Editing a minibinder against the ATP synthase epsilon chain

The starting design was a 75-residue minibinder modelled against the ATP synthase epsilon chain from Desulfurella.

Target sequence: MEKINCTIVTPEKLIVSKEVDQVIAPGIVGEFGVLPNHVPFISILDVGVVKLFYDNLQDKYVVAGGYLEFDNNVANILCDEVFTKDNVTKEEANKALSELESKLNEEKPNTSEYENINKDLLKYKYILNVLFEGEK

Starting design: MIKVGEIESKSGKVYTVYAQENDDKDIVPDSKVKLYVENEDGDVIAELYVDDDLDEITEDYAYDLLEQTFPGLLQ

Computed backbone of the complex, before any changes:
Amino acid sequence: MEKINCTIVTPEKLIVSKEVDQVIAPGIVGEFGVLPNHVPFISILDVGVVKLFYDNLQDKYVVAGGYLEFDNNVANILCDEVFTKDNVTKEEANKALSELESKLNEEKPNTSEYENINKDLLKYKYILNVLFEGEK
Amino acid sequence: MIKVGEIESKSGKVYTVYAQENDDKDIVPDSKVKLYVENEDGDVIAELYVDDDLDEITEDYAYDLLEQTFPGLLQ
């Protein structure tokens, strides 16, 4: 069975390098999955979750600001920010969400600041719902 | 599962698109429909998840979705 060699990086470090069966990523128009032998492409990623599937297991990464390059069964995911259970706590995410909700209430809709706050809110909602699902 | 259509790229490659109700709710819980794409060799090379009803997934819908998601696929 052919595999994809997948890397996820930020400007600061390599997050993961792994052979996988499929990569699911948050595209601008919806989630998409890439399997072996797809043609070369570059796709911009929305704020959301990258999922790596291998041997009936999956790993999840919350990403913000990035893109996926695919060629010859190599997937390179380059993101401004990537979150895992190891680099953020539930308490930090809840605190950030609370502060952002307060800031959003002070901003007028349809401004760039309002939109930036909403993007950050969505990021922390994904962190809480995906990385810390079912935790109190 | 339904066959949505066969989509031909500008270079003459043909991709067959299927659609079904999303059976990967533990993976992508917020999408109603999963599409998948076969190349001419019968390999499934991509899946796409959308939050539209299955009866909205026409061949034109699939063409636009593929073009937006995978720049170059239909070239």

All structures and outcomes here were computed, and no binding was measured.

The binder's fourth strand lay alongside a target strand, with Ile45, Glu47 and Tyr49 making backbone hydrogen bonds to target Leu35, Gly33 and Glu31, respectively. From the binder's helix, Gln68 rested on target Val29 and Thr69 on target Phe32. In the following loop, Phe70 sat among target Phe32, His38 and Phe41, while Leu73 met target Val39. Another binder loop contributed Ile27 and Val28.

Each variant was made from, and compared with, the best design so far, called the baseline. Edited residues always belong to the binder.

1. Tyrosine in place of Phe70 made predicted affinity fall sharply. Phenylalanine had fitted against target Phe32, His38 and Phe41, but the variant could not be placed reliably. The added hydroxyl may have been too bulky or polar for this aromatic patch.

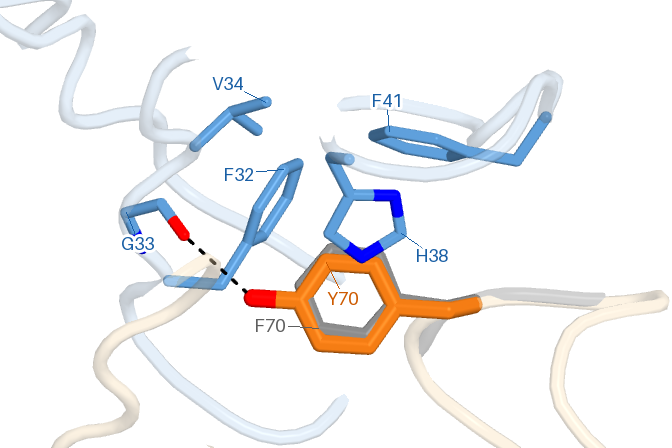
Tyrosine in place of Phe70 near target Phe32, His38 and Phe41, with the old side chain gray, the new one orange and target residues blue. Only one of the repeated predictions is pictured each time, with dashes for its possible hydrogen bonds; only those that persist from model to model count as bonds in the text.

2. With valine in place of Ile27, predicted affinity held about level, and isoleucine stayed. Both residues made a backbone hydrogen bond to target Lys51 and touched target Phe53, suggesting that isoleucine's extra carbon added little.

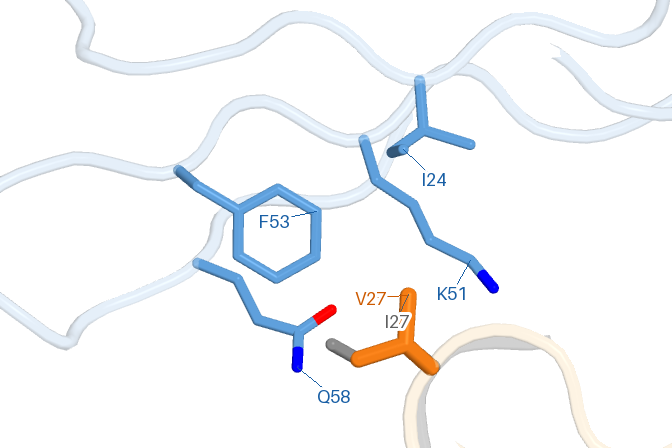
Valine in place of Ile27, near target Lys51 and Phe53.

3. Glutamate in place of Asp43 and alanine in place of Phe70 brought a steep fall in predicted affinity. No dependable binding arrangement emerged. Asp43 had only grazed target Asn37, so removing the ring from the aromatic patch seemed the likelier cause, though the edits were not separated.

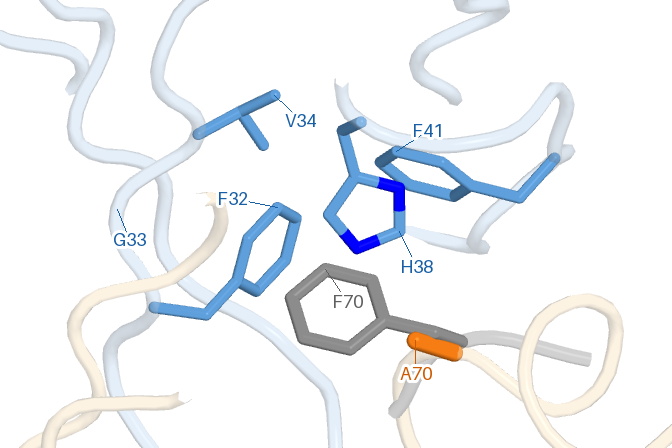
Alanine in place of Phe70, overlaid on the earlier design's pose, near target Phe32, His38 and Phe41.

4. Glutamine in place of Glu47 and phenylalanine in place of Tyr49 left predicted affinity essentially unchanged, and neither was kept. Strand pairing and the hydrogen bond to target Gln22 survived. Position 47 lost contact with target Leu35, while binder Phe49 and Ile27 reached target Ile24. The tyrosine hydroxyl appeared dispensable in this combination.

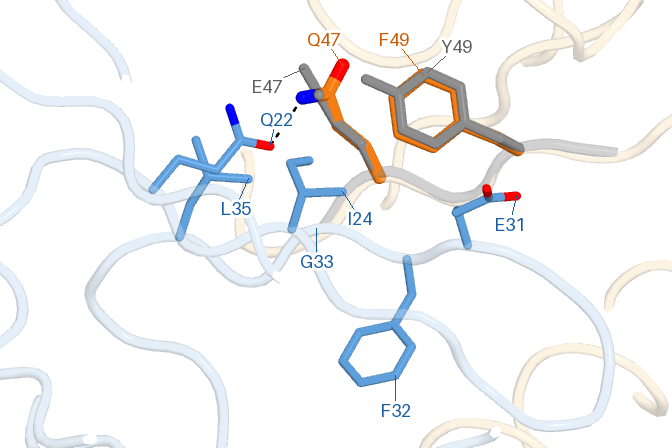
Glutamine in place of Glu47 and phenylalanine in place of Tyr49, near target Gln22, Ile24 and Glu31.

5. With valine in place of Glu47 and arginine in place of Gln68, predicted affinity rose, and this variant became the baseline. Valine gave up contacts with target Gln22 and Leu35 but settled against target Gly33, keeping the backbone bond. Arginine touched target Val29 as glutamine had. Valine's preference for strands may have helped, but either edit could have been responsible.

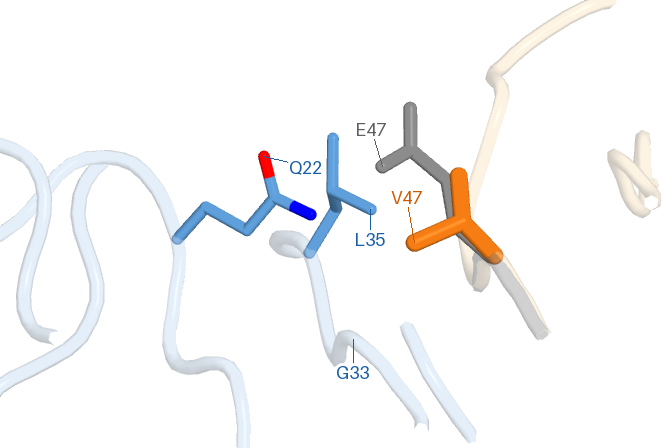
Valine in place of Glu47, near target Gln22, Gly33 and Leu35.

6. Lysine in place of Asp43 and asparagine in place of Val47 caused predicted affinity to fall. In the baseline, Asp43 hydrogen-bonded to target Asn37, which lysine only brushed. Asparagine traded packing against target Gly33 for a hydrogen bond to target Gln22, which apparently did not make up for the losses.

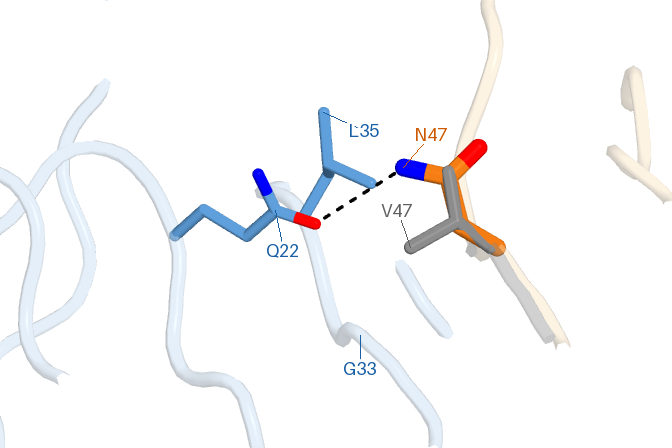
Asparagine in place of Val47, near target Gln22 and Gly33.

7. Glutamine in place of Thr69 made little difference to predicted affinity and was not adopted. It still touched target Phe32, still had a hydrogen bond to target Ser43, and also reached target Val29. The added contact brought no evident benefit.

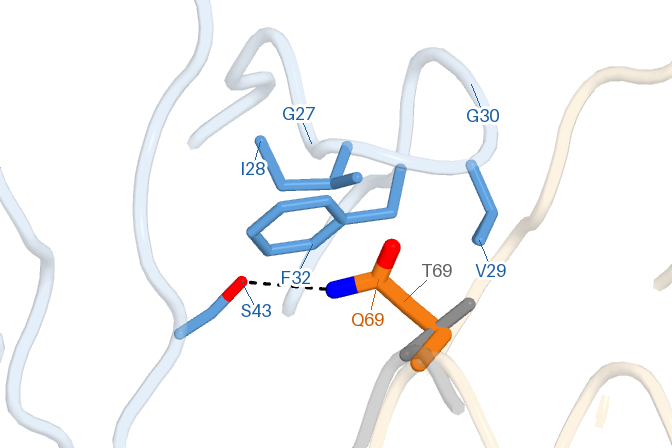
Glutamine in place of Thr69, near target Val29, Phe32 and Ser43.

8. With aspartate in place of Val28 and histidine in place of Ala46, predicted affinity fell a long way. The binder's position became uncertain. Val28 had lain against target Ile24 and Glu31, where aspartate might meet charge repulsion. Ala46 had lightly touched target Gly33, Leu35 and His38, where histidine might crowd the paired strands.

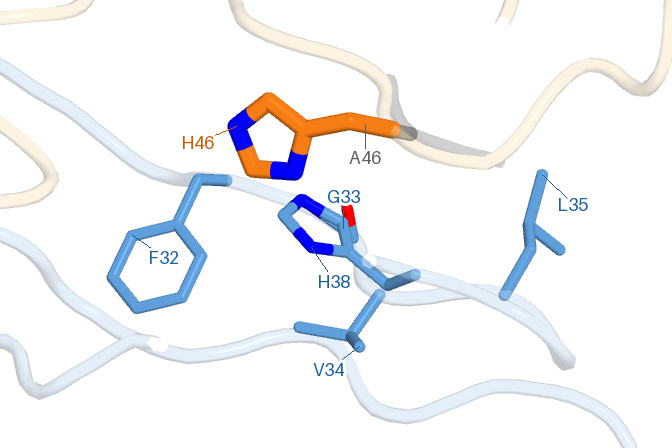
Histidine in place of Ala46, near target Gly33, Leu35 and His38.

9. Leucine in place of Thr69 produced a large fall in predicted affinity. Leucine touched target Val29 but lost target Phe32 and the backbone hydrogen bond to target Ser43, and binder Val47 stopped packing against target Gly33. Since glutamine had been tolerated, leucine's shape or lack of polarity was a likelier problem than its length.

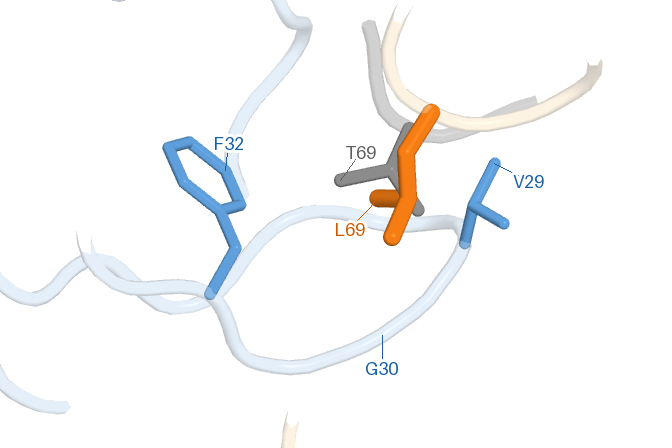
Leucine in place of Thr69, near target Val29 and Phe32.

10. Leucine in place of Val47 and phenylalanine in place of Leu73 gave a rise in predicted affinity, and both entered the baseline. Leu47 kept the backbone bond to target Gly33 while shifting its packing to target Leu35. Phe73 added target His38 to the existing contact with target Val39. Either larger side chain may have buried more nonpolar surface.

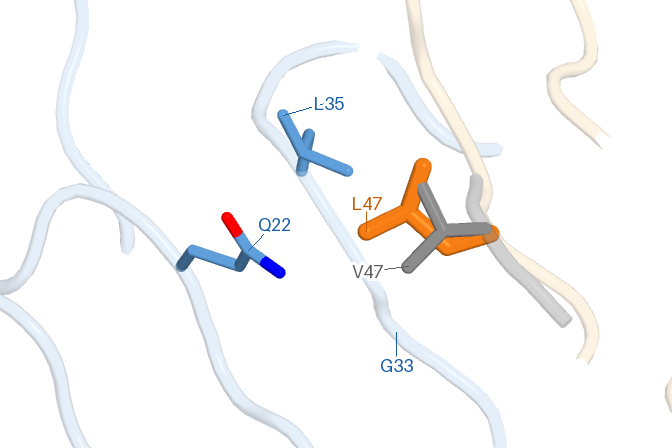
Leucine in place of Val47, near target Gly33 and Leu35.

11. With valine in place of Ile45 and glutamine in place of Arg68, predicted affinity fell steeply. Val45 retained target Leu35, Asn37 and His38 as partners, and Gln68 retained target Val29. Binder Asp43 lost its hydrogen bond to target Asn37, but the contacts did not explain so large a fall or assign it to one edit.

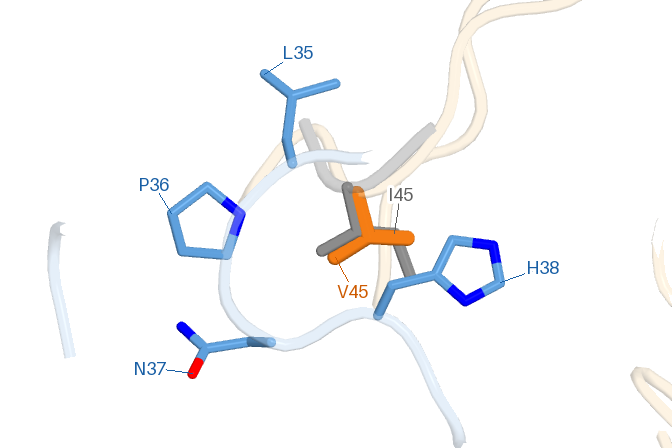
Valine in place of Ile45, near target Leu35, Asn37 and His38.

12. Tyrosine in place of Asp43 and lysine in place of Tyr49 led to a fall in predicted affinity. Tyr43 lost the bond to target Asn37 and found no lasting partner. Lys49 formed a salt bridge with target Glu31 but sat near target Lys51, whose like charge may have offset the attraction. Binder Val44 gained contact with target Leu35, while the Ile27 and Val28 loop lost contacts with target Lys51, Phe53 and Glu31.

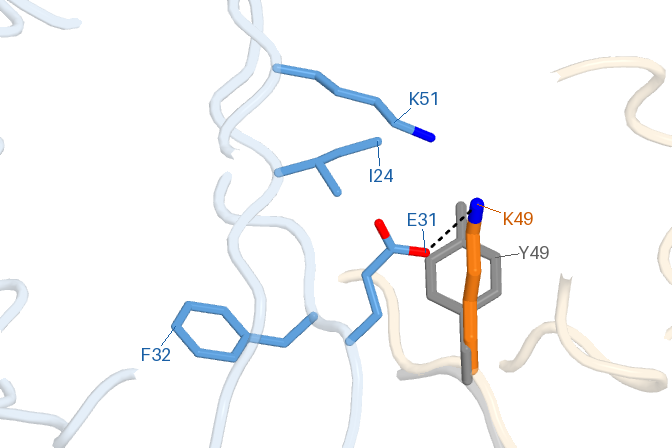
Lysine in place of Tyr49, near target Glu31 and Lys51.

13. With aspartate in place of Leu47 and glutamate in place of Phe73, predicted affinity fell heavily. Asp47 kept its backbone bond but left target Leu35, and Glu73 held neither target His38 nor Val39. New packing appeared at binder Ile27 and Leu48, while Asp43 lost its hydrogen bond. Carboxylates are costly to remove from water and probably suited these largely nonpolar surfaces poorly.

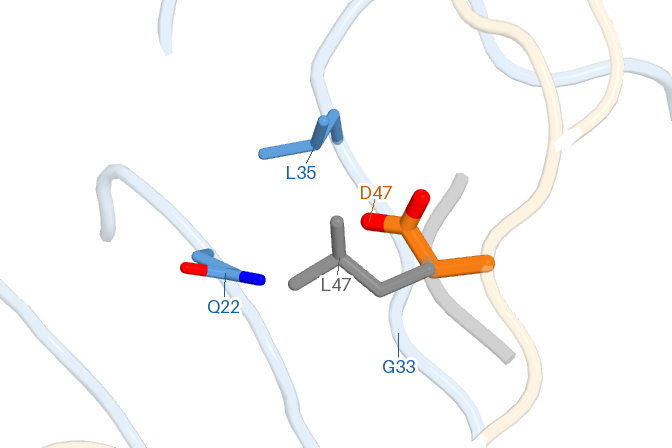
Aspartate in place of Leu47, near target Gly33 and Leu35.

14. Glutamine in place of Leu47 made predicted affinity fall. It kept the contacts with target Gly33 and Leu35 and added a hydrogen bond to target Gln22, while binder Ile27 lost packing against target Lys51. This single edit suggested that a nonpolar side chain was worth more here than an extra hydrogen bond, which must compete with water.

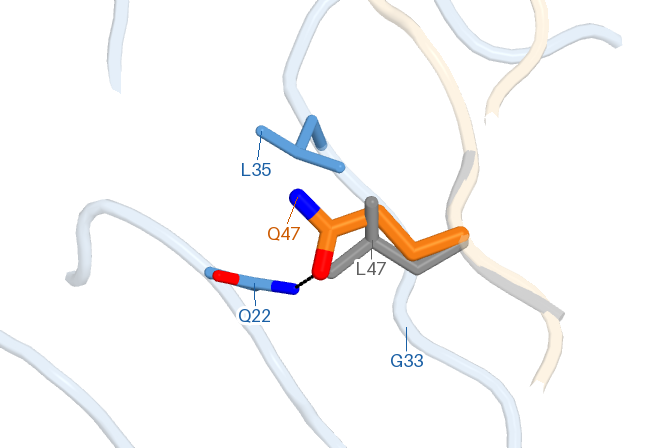
Glutamine in place of Leu47, near target Gln22, Gly33 and Leu35.

15. Tryptophan in place of Ala46 and tyrosine in place of Phe70 resulted in a sharp fall in predicted affinity. Trp46 pressed against target Phe32, Val34, His38 and Phe41. Tyr70 lost target Phe32 and hydrogen-bonded to the backbone of target Pro40, and binder Asp43 lost its bond. The two large rings may have competed for one patch.

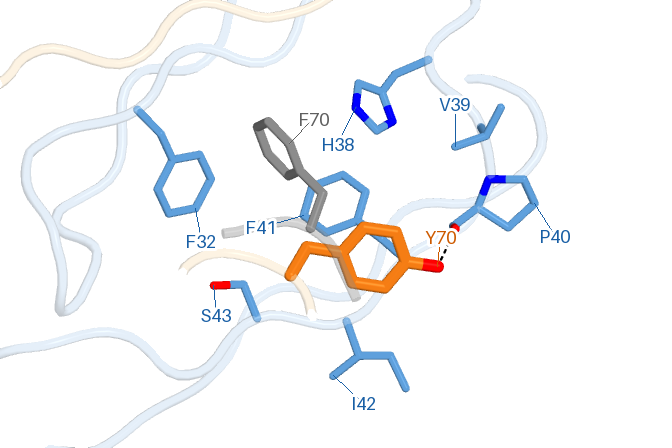
Tyrosine in place of Phe70, near target His38, Pro40 and Phe41.

16. With phenylalanine in place of Tyr15 and valine in place of Phe70, predicted affinity fell greatly. Phe15 made firmer contact with target Val39, but Val70 reached only Phe41 of the target's aromatic trio, and binder Thr69 lost its bond to target Ser43. Valine was probably too small for the patch, although its effect was not isolated.

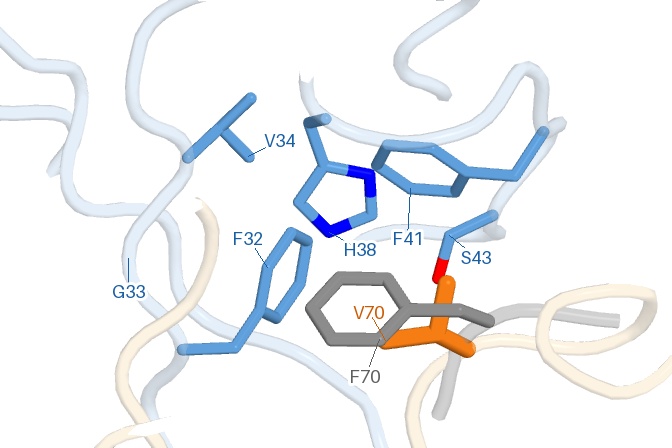
Valine in place of Phe70, near target Phe32, His38 and Phe41.

17. Methionine in place of Phe73 made predicted affinity rise and was carried into the baseline. Both side chains touched target His38 and Val39, so the contacts did not explain the gain. Flexible methionine may have followed that surface more closely than a rigid ring.

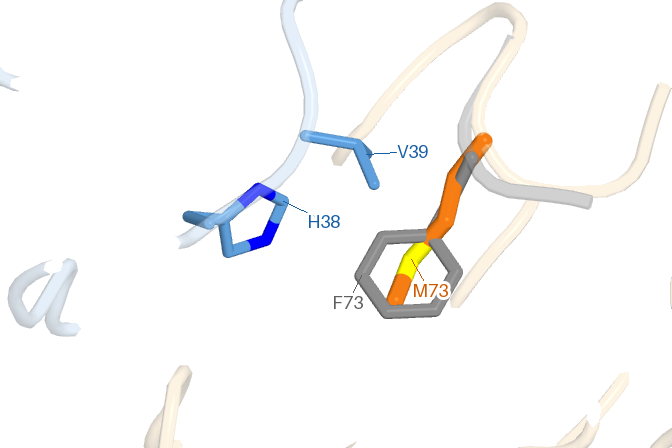
Methionine in place of Phe73, near target His38 and Val39.

18. Alanine in place of Leu48 and phenylalanine in place of Met73 brought a large fall in predicted affinity. Position 48 still only skimmed target Glu31 and Phe32, position 73 kept its partners, and binder Pro71 gained contact with target Ser43. Undoing the previous edit probably accounted for part of the fall. Leu48 may also have supported the binder's own fold.

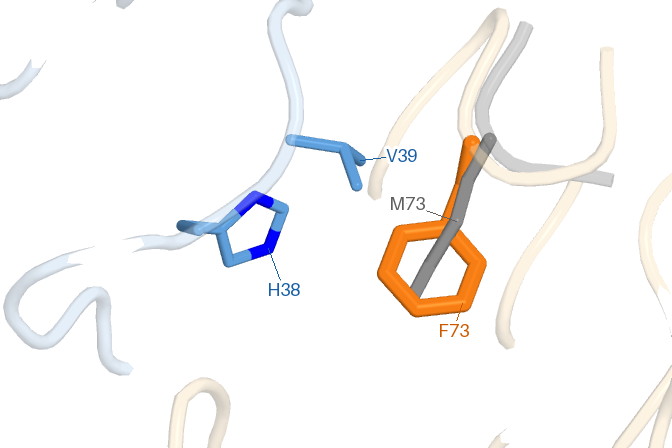
Phenylalanine in place of Met73, near target His38 and Val39.

The best design was variant 17, with predicted affinity far above the start. It carried leucine in place of Glu47, arginine in place of Gln68 and methionine in place of Leu73.

Final design: MIKVGEIESKSGKVYTVYAQENDDKDIVPDSKVKLYVENEDGDVIALLYVDDDLDEITEDYAYDLLERTFPGMLQ

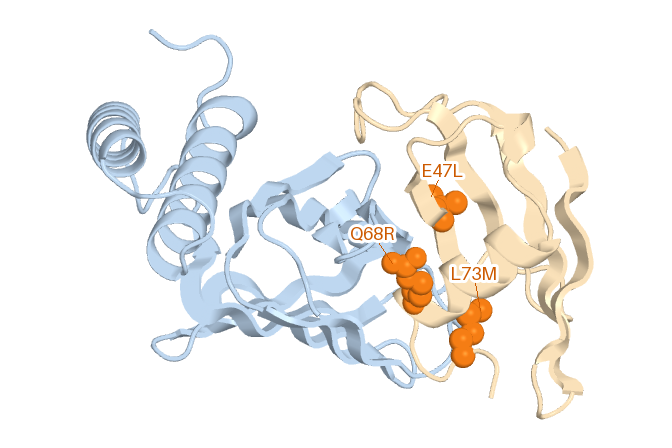
The final complex, with the target pale blue, the binder pale orange and side chains that differ from the start as orange spheres.

Against this target, the predictions favored a binder strand paired through the backbone at positions 45, 47 and 49, together with phenylalanine at 70 against target Phe32, His38 and Phe41. Every variant that replaced Phe70 fared much worse. At 47 they favored nonpolar leucine over glutamine, although its contact with target Leu35 did not persist in the final model. At 73 they favored methionine beside target His38 and Val39, and at 69 threonine or glutamine, which kept contact with target Phe32 and Ser43. Isoleucine or valine served at 27.

Less certainly, because the evidence came from paired edits, the predictions favored keeping binder Val28, Asp43, Ile45, Leu48 and Arg68, a small residue at 46 and an aromatic one at 49. They disfavored leucine at 69 and variants with bulky rings at 46, lysine at 49, or newly introduced acids at 28, 47 and 73.